User: The target is an alpha/beta hydrolase from Pseudomonadota.

Target sequence: MQQLLVVGDIHGFPETFVELLDVGSFEQRVLQLADLSGRPGLRGDNLHDHLVKKDGLQHAVRALRETNGPPCFGIGFSSGGTALWSAVKEGLEIQALICVSSTRLRFETSPLNIPTIVFWGDLDPHRPTEIWNDAVPECCKTYAGKHHDFYRVDALAPNSPLRTDIGAFIESVSGLHSGGPAPAR

Starting minibinder: MSEKEIKKAIAKELFKINNKLVALLLALKKEHKANPGDEEVKKKVEIVEELLKIVRELYDDQISSKDEPQ

Folding the sequences together gives this model.
């Protein structure tokens, strides 16, 4: 019924359909960041340079805005979250956005107009400041002892704190749970 | 220092500058929201927004993906 748009990192995570949620019934659409950027198959340093130093991110944002389908949630890992955030700023209509380790969001200075949660590891040296976390995302959560790439394990682990907190956020936005929104920033 | 070490040092300083400018911009946006008719505050917001664009461009010129995973 509901769709989950999944946009991954520059290394192809997740490469294929994987179960990312413990709640609700979702049809997952994994959109490879390289494909969205107009350079299919590009990964790593070459994809990063295309996204950051050329027009690759703008291309990916345009492709996301042109995505057809029913109203959905978005989840983005690292650069995938950056792309989704920018697409929402430019008119992509989704019900809520989840960004994991999307460190380039530190350049954003305005909240989105949809429910949004961001996740960090506290050992990620490129995560935004506390001032940013308090002012820009609607909700945020930072995990002790986690590095930038922690999501490659924890997003696939059904009982991880990350999976639990993503589920709680989706339930809060969907009205499935009366416990209120994700923790305040 | 090698050229690589100099680039990393410059990127590190630009990262710190970016964080300070974001904090400043957020404070100015709060002031502007509280005083929407104050054209001097509006000008300051616009100036700091332009500075952030410049700092981001300089930072991106200094780094590689190995120095900042995305």
């Amino acid at each position: 019924m509901q769709q989950l748009l999944v946009v991954g990192d520059i290394h192809g995570f997740p490469e294929t359909f994987v179960e990312l949620l413990d709640v609700g019934s979702f049809e997952q659409r994994v959109l490879q960041l390289a494909d969205l950027s107009g350079r299919p198959g590009l990964r790593g340093d070459n994809l990063h340079d295309h996204l950051v130093k050329k027009d690759g991110l703008q291309h990916a944002v345009r492709a996301l805005r042109e995505t057809n389908g029913p109203p959905c949630f978005g989840i983005g890992f690292s650069s995938g979250g950056t792309a989704l955030w920018s697409a929402v700023k430019e008119g992509l209509e989704i019900q809520a956005l989840i960004c994991v380790s999307s460190t380039r969001l530190r350049f954003e200075t305005s909240p989105l107009n949809i429910p949004t949660i961001v996740f960090w590891g506290d050992l990620d040296p490129h995560r935004p400041t506390e001032i940013w976390n308090d002012a820009v995302p609607e909700c945020c959560k930072t995990y002790a002892g986690k590095h930038h790439d922690f999501y490659r394990v924890d997003a696939l682990a059904p009982n991880s704190p990350l999976r639990t907190d993503i589920g709680a956020f989706i339930e809060s936005v969907s009205g499935l749970h009366s416990g209120g929104p994700a923790p305040a920033r | 220092m090698s050229e690589k070490e100099i680039k990393k040092a410059i990127a590190k300083e630009l990262f710190k500058i970016n964080n300070k400018l974001v904090a400043l911009l957020l404070a100015l946006k709060k002031e502007h929201k509280a005083n929407p008719g104050d054209e001097e505050v509006k000008k300051k917001v616009e100036i700091v927004e332009e500075l952030l664009k410049i700092v981001r461009e300089l930072y991106d010129d200094q780094i590689s993906s190995k120095d900042e995973p995305q």

All structures and outcomes here are model predictions, so experiments could tell a different story.

What does mutating the binder with N19->Q, P69->R and Q70->T do?

Model: N19, in helix 1, rests on target T129. In the tail, P69 meets target H148, while Q70 lies against target H48 and hydrogen-bonds through its backbone to S78. The variant is predicted to weaken binding greatly. Q19 and R69 keep the same partners, and T70 gains S79 but leaves H48, possibly because threonine is too short.

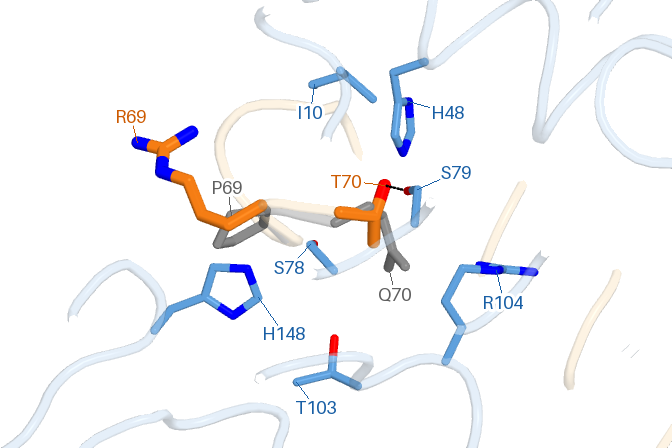
Q70->T and P69->R near target H48, S78 and H148, with old side chains gray, new ones orange and target residues blue. Each close-up shows one of several predicted models, with close polar atoms joined by dashes; the text follows the consensus of the predictions, so the two can differ.

User: What about F15->L, S65->A and E68->D?

Model: F15 contacts target R106 and H126, S65 hydrogen-bonds to target D45, and E68 salt-bridges target R106. The calculation favors this variant, which becomes the baseline. L15 keeps R106, and A65 sits on target D45 and H48 without the hydrogen bond. D68 retains the bridge and adds bonds to target H48 and T103, so a shorter acid may fit better.

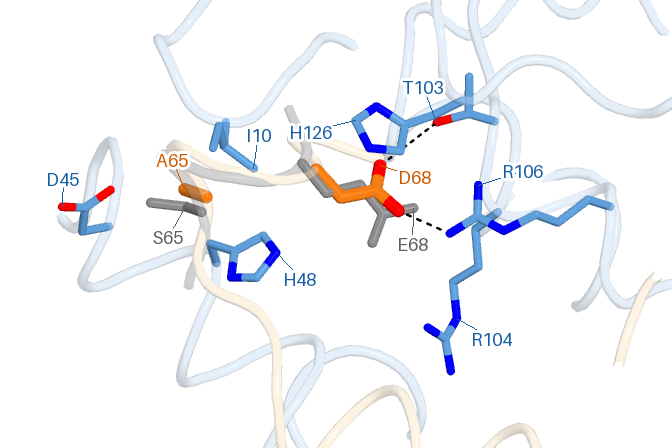
E68->D and S65->A near target D45, H48, T103 and R106.

User: And K29->Y with Q70->K?

Model: K29 hydrogen-bonds to target T109 and S110, and Q70 to target R104, among others. The variant is far inferior by the score. Y29 merely leans on T109, while K70 bridges to target D45 but leaves T103 and R104. The new charge pair apparently cannot replace the lost hydrogen bonds.

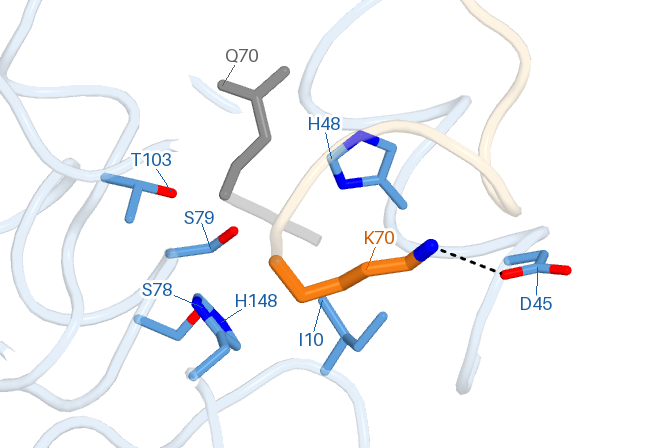
Q70->K near target D45, H48 and S78.

User: How do L26->A and K29->N fare?

Model: In helix 1, L26 covers target A135 and K29 reaches target T109 and S110. The pair is predicted to be harmful. A26 only grazes target I131 and N29 has no stable partner, suggesting that these side chains are too short.

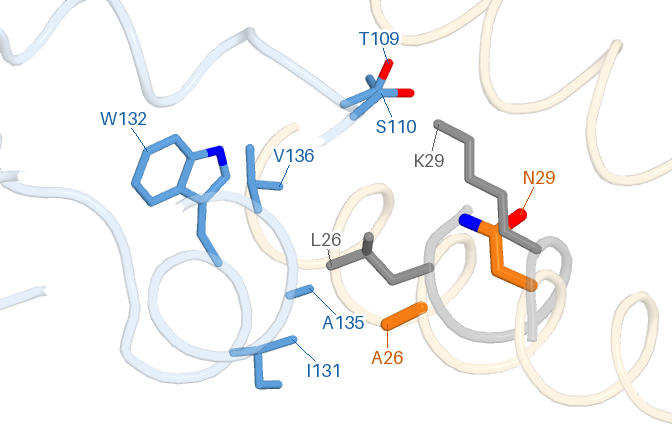
L26->A and K29->N near target T109, S110 and A135.

User: What happens with A65->L, K66->T and P69->D?

Model: A65 sits on target D45 and H48, K66 brushes D45, and P69 meets target H148. By the model, this variant is less likely to bind. L65 adds target D49 and T66 changes little, but D69 hardly reaches H148 and binder D68 loses contacts. The tail may be unsettled.

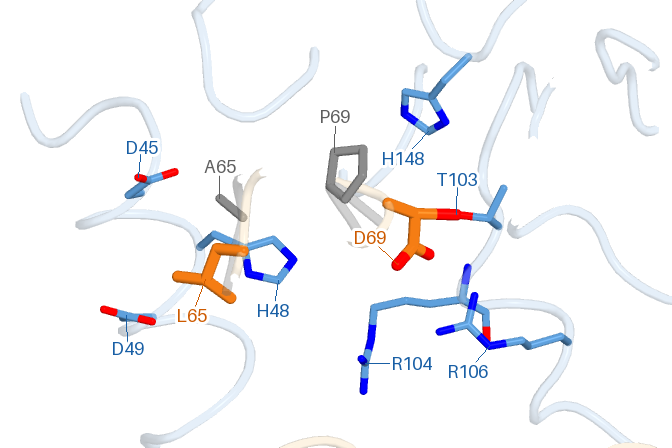
P69->D and A65->L near target D45, D49 and H148.

User: What about R56->W and D60->I in helix 2?

Model: R56 lies on target F107, near the similarly charged R104. D60 touches target V52 and salt-bridges R104. The calculation strongly disfavors the pair. The binder cannot be placed reliably, so new contacts are unknown. Losing the acid or adding a bulky ring could be responsible.

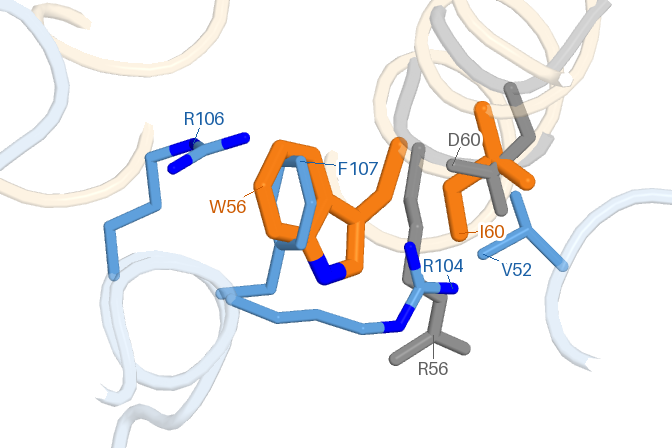
R56->W and D60->I, overlaid on the earlier pose, near target V52, R104 and F107.

User: And L15->F with D68->T?

Model: L15 contacts target R106, while D68 bridges to it and bonds to target H48 and T103. This is predicted to weaken binding. F15 regains target H126, but T68 keeps only H126. Losing the carboxylate beside an arginine is a plausible cost.

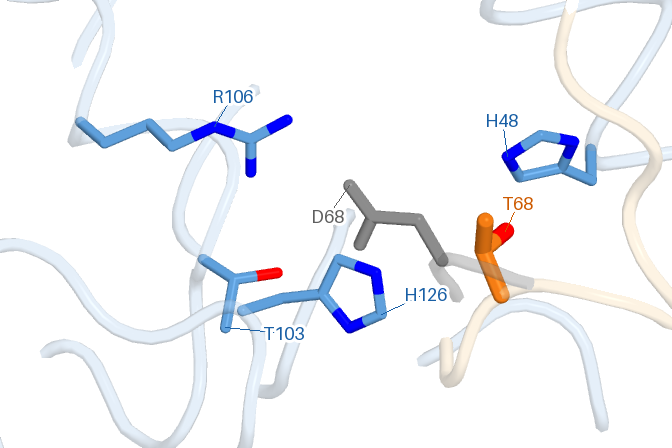
D68->T near target H48, T103, R106 and H126.

User: What do L52->E, D60->A and I63->L do?

Model: Binder L52 skims target T109, D60 engages target V52 and R104, and I63 rests on target H48. The variant is much less likely to bind, by the model. E52 remains peripheral, A60 loses both partners, and L63 leaves H48. Binder D68 switches from target R106 to R104, which seemingly cannot compensate.

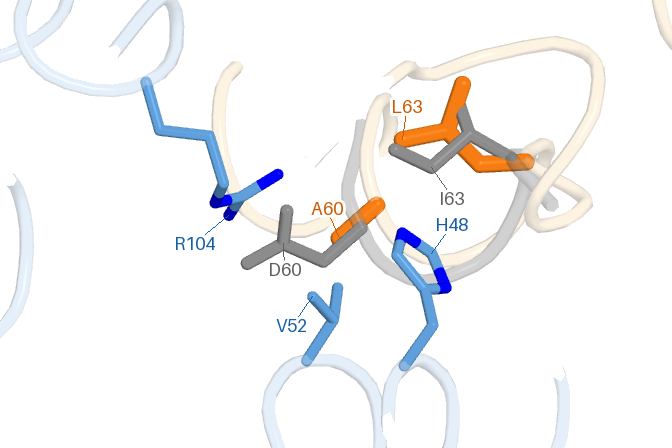
I63->L and D60->A near target H48, V52 and R104.

User: How about R56->K alone?

Model: R56 lies against target F107, close to positive R104. The mutation is predicted to strengthen binding and joins the baseline. K56 has the same neighbors, but binder D68 now bridges to R104. The slimmer lysine may let this charged cluster settle better.

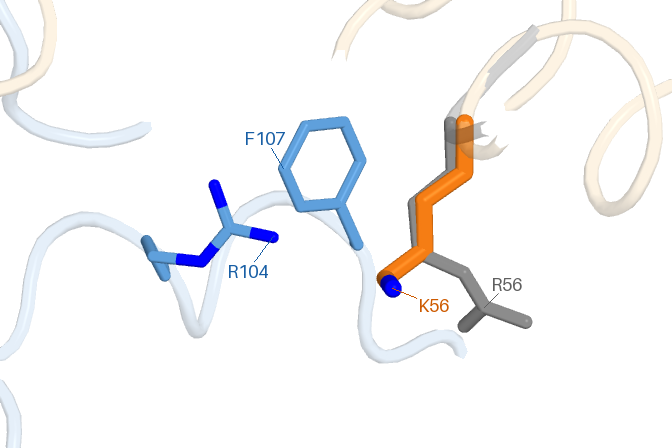
R56->K beside target R104 and F107.

User: And K29->R with S64->T?

Model: K29 hydrogen-bonds to target S110 and the backbone of T109, and S64 grazes target H48. The pair is predicted to be harmless but no better, so the baseline stands. R29 adds a bond to the T109 side chain and T64 stays marginal. Either long, basic residue seems to serve.

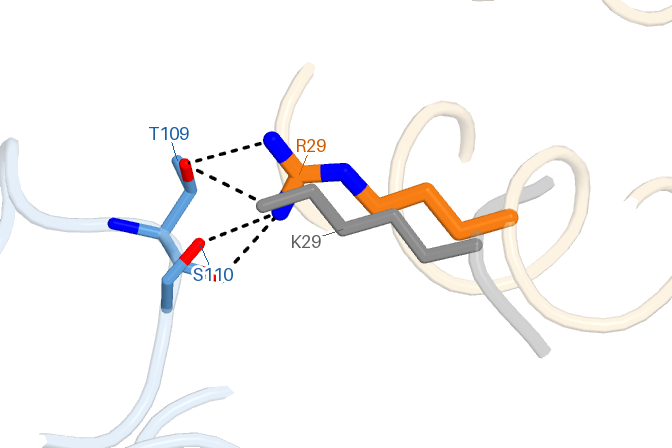
K29->R beside target T109 and S110.

User: What if K29->R comes with L14->A and Q62->N?

Model: K29 holds that same target loop, L14 has no regular partner, and Q62 skims target K53. This variant is superior by the score and becomes the baseline. R29 again adds its bond, A14 and N62 gain nothing, and binder N18 bonds to the backbone of target R106. The contacts do not reveal which mutation matters.

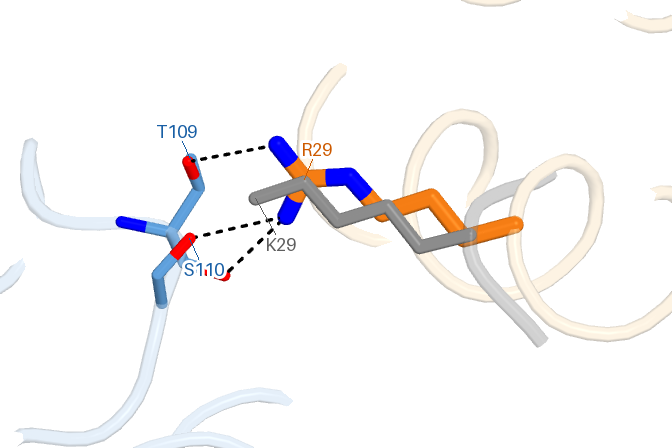
K29->R with target T109 and S110.

User: What does D61->E do?

Model: D61 hydrogen-bonds through its backbone to target K53. The score is essentially unchanged, and D61 stays. E61 makes the same bond, which presumably does not depend on side-chain length.

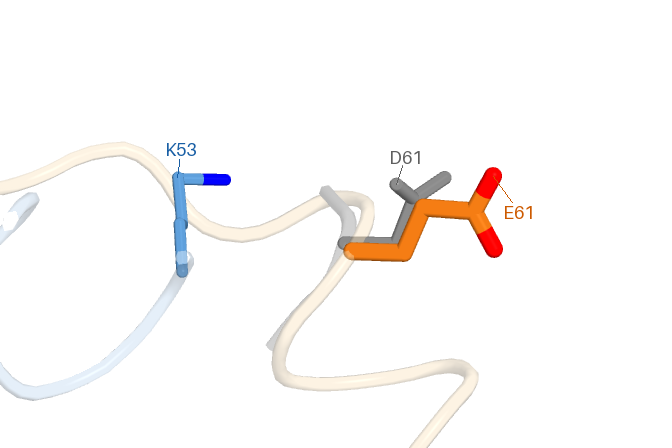
D61->E beside target K53.

User: How do D60->L, D68->Q and P69->H fare?

Model: Both aspartates salt-bridge target R104, and P69 contacts target H126 and H148. The combination is predicted to be very harmful. L60 keeps only target V52, while Q68 and H69 make glancing contacts. Stripping both acids from R104 is a likely cause.

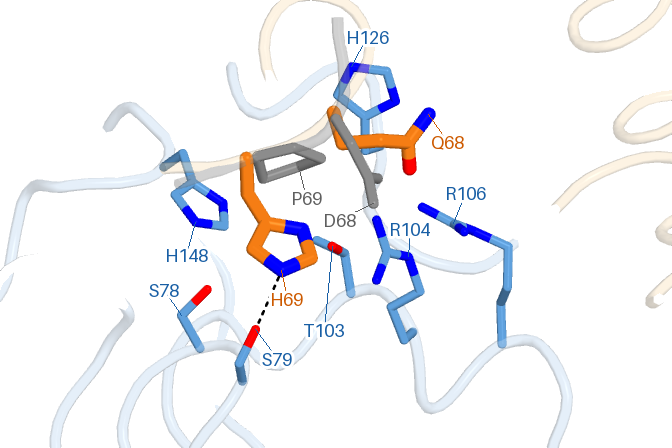
P69->H and D68->Q near target R104, H126 and H148.

User: And A14->L?

Model: A14 has no lasting contact with the target. The calculation is indifferent to the change, so alanine stays. L14 finds no partner either, suggesting that this position contributed little to the earlier gain.

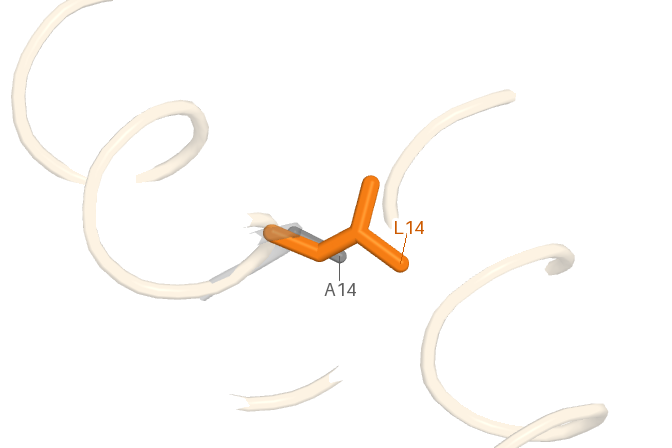
A14->L, with no target residue close enough to draw.

User: What about N19->D with P69->N?

Model: N19 rests on target T129, and P69 on target H126 and H148. By the model, this variant is more likely to bind, and it becomes the baseline. D19 adds a salt bridge to target R106. N69 bonds through its backbone to H148, using a freedom proline may lack, and binder Q70 gains target I10, H48 and S78. Either mutation could drive the gain.

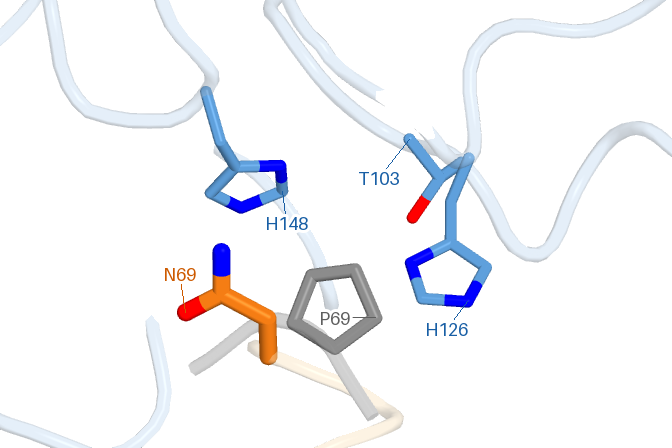
P69->N near target T103, H126 and H148.

User: And L25->P with D60->E?

Model: L25 lies on target T109, and D60 bridges to target R104. The calculation disfavors the pair. E60 preserves the bridge, whereas P25 loses T109. Proline may distort helix 1, though the longer acid could also contribute.

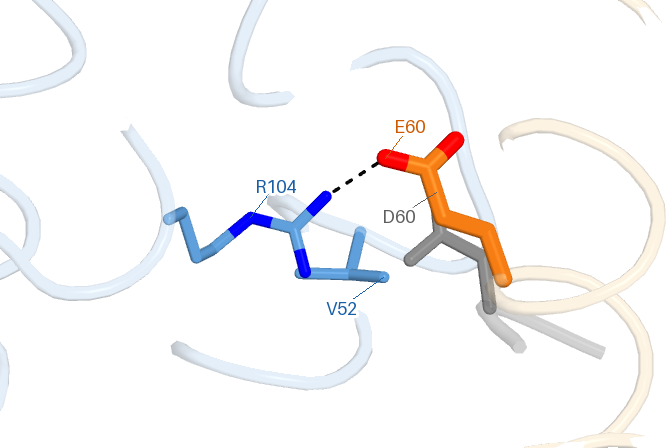
D60->E beside target V52 and R104.

User: What do N18->L and A65->H do?

Model: N18 contacts target F107, and A65 sits on target D45 and H48. The variant is inferior by the score. L18 keeps F107, and H65 adds target I10 and a hydrogen bond to D45, but binder Q70 loses bonds to I10 and S78. The larger histidine may displace the tail.

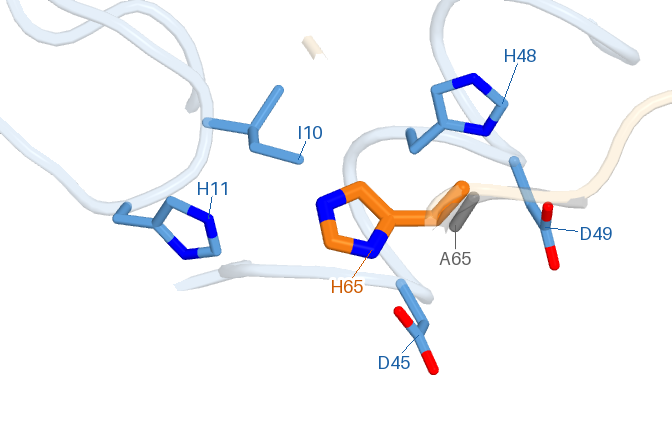
A65->H near target I10, D45 and H48.

User: Which design comes out best, and what does this target want?

Model: The best carries L14->A, F15->L, N19->D, K29->R, R56->K, Q62->N, S65->A, E68->D and P69->N. It is predicted to bind far better than the start, with a confidently modelled interface.

Final sequence: MSEKEIKKAIAKEALKINDKLVALLLALRKEHKANPGDEEVKKKVEIVEELLKIVKELYDDNISAKDDNQ

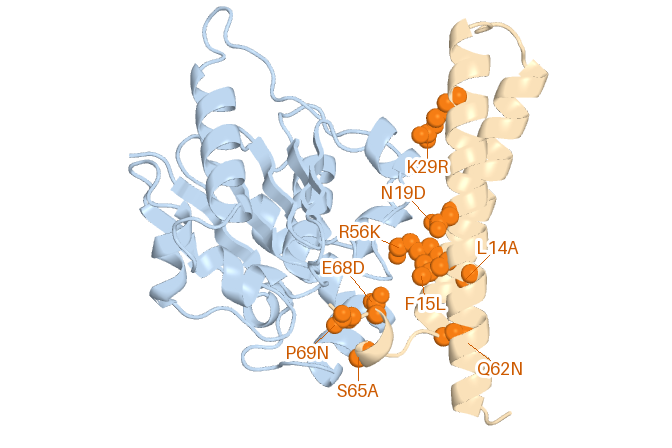
The final complex, with the target pale blue, the binder pale orange and changed side chains as orange spheres.

The predictions favor acids facing the target's arginines: binder D60 and D68 at R104, and D19 at R106. They prefer lysine to arginine at binder position 56, against target F107. Along helix 1, they favor keeping L25 and L26 on target T109 and A135, with lysine or arginine at 29 reaching the T109 loop. In the tail, they favor a small residue at 65, N69 at target H148, and Q70 hydrogen-bonding to target S78, S79 and T103.

Variants that remove the acids at 60 or 68, enlarge 65, replace Q70, shorten 26 and 29, or put proline in helix 1 are all disfavored. Those changes come bundled with others, so their individual effects remain inferences.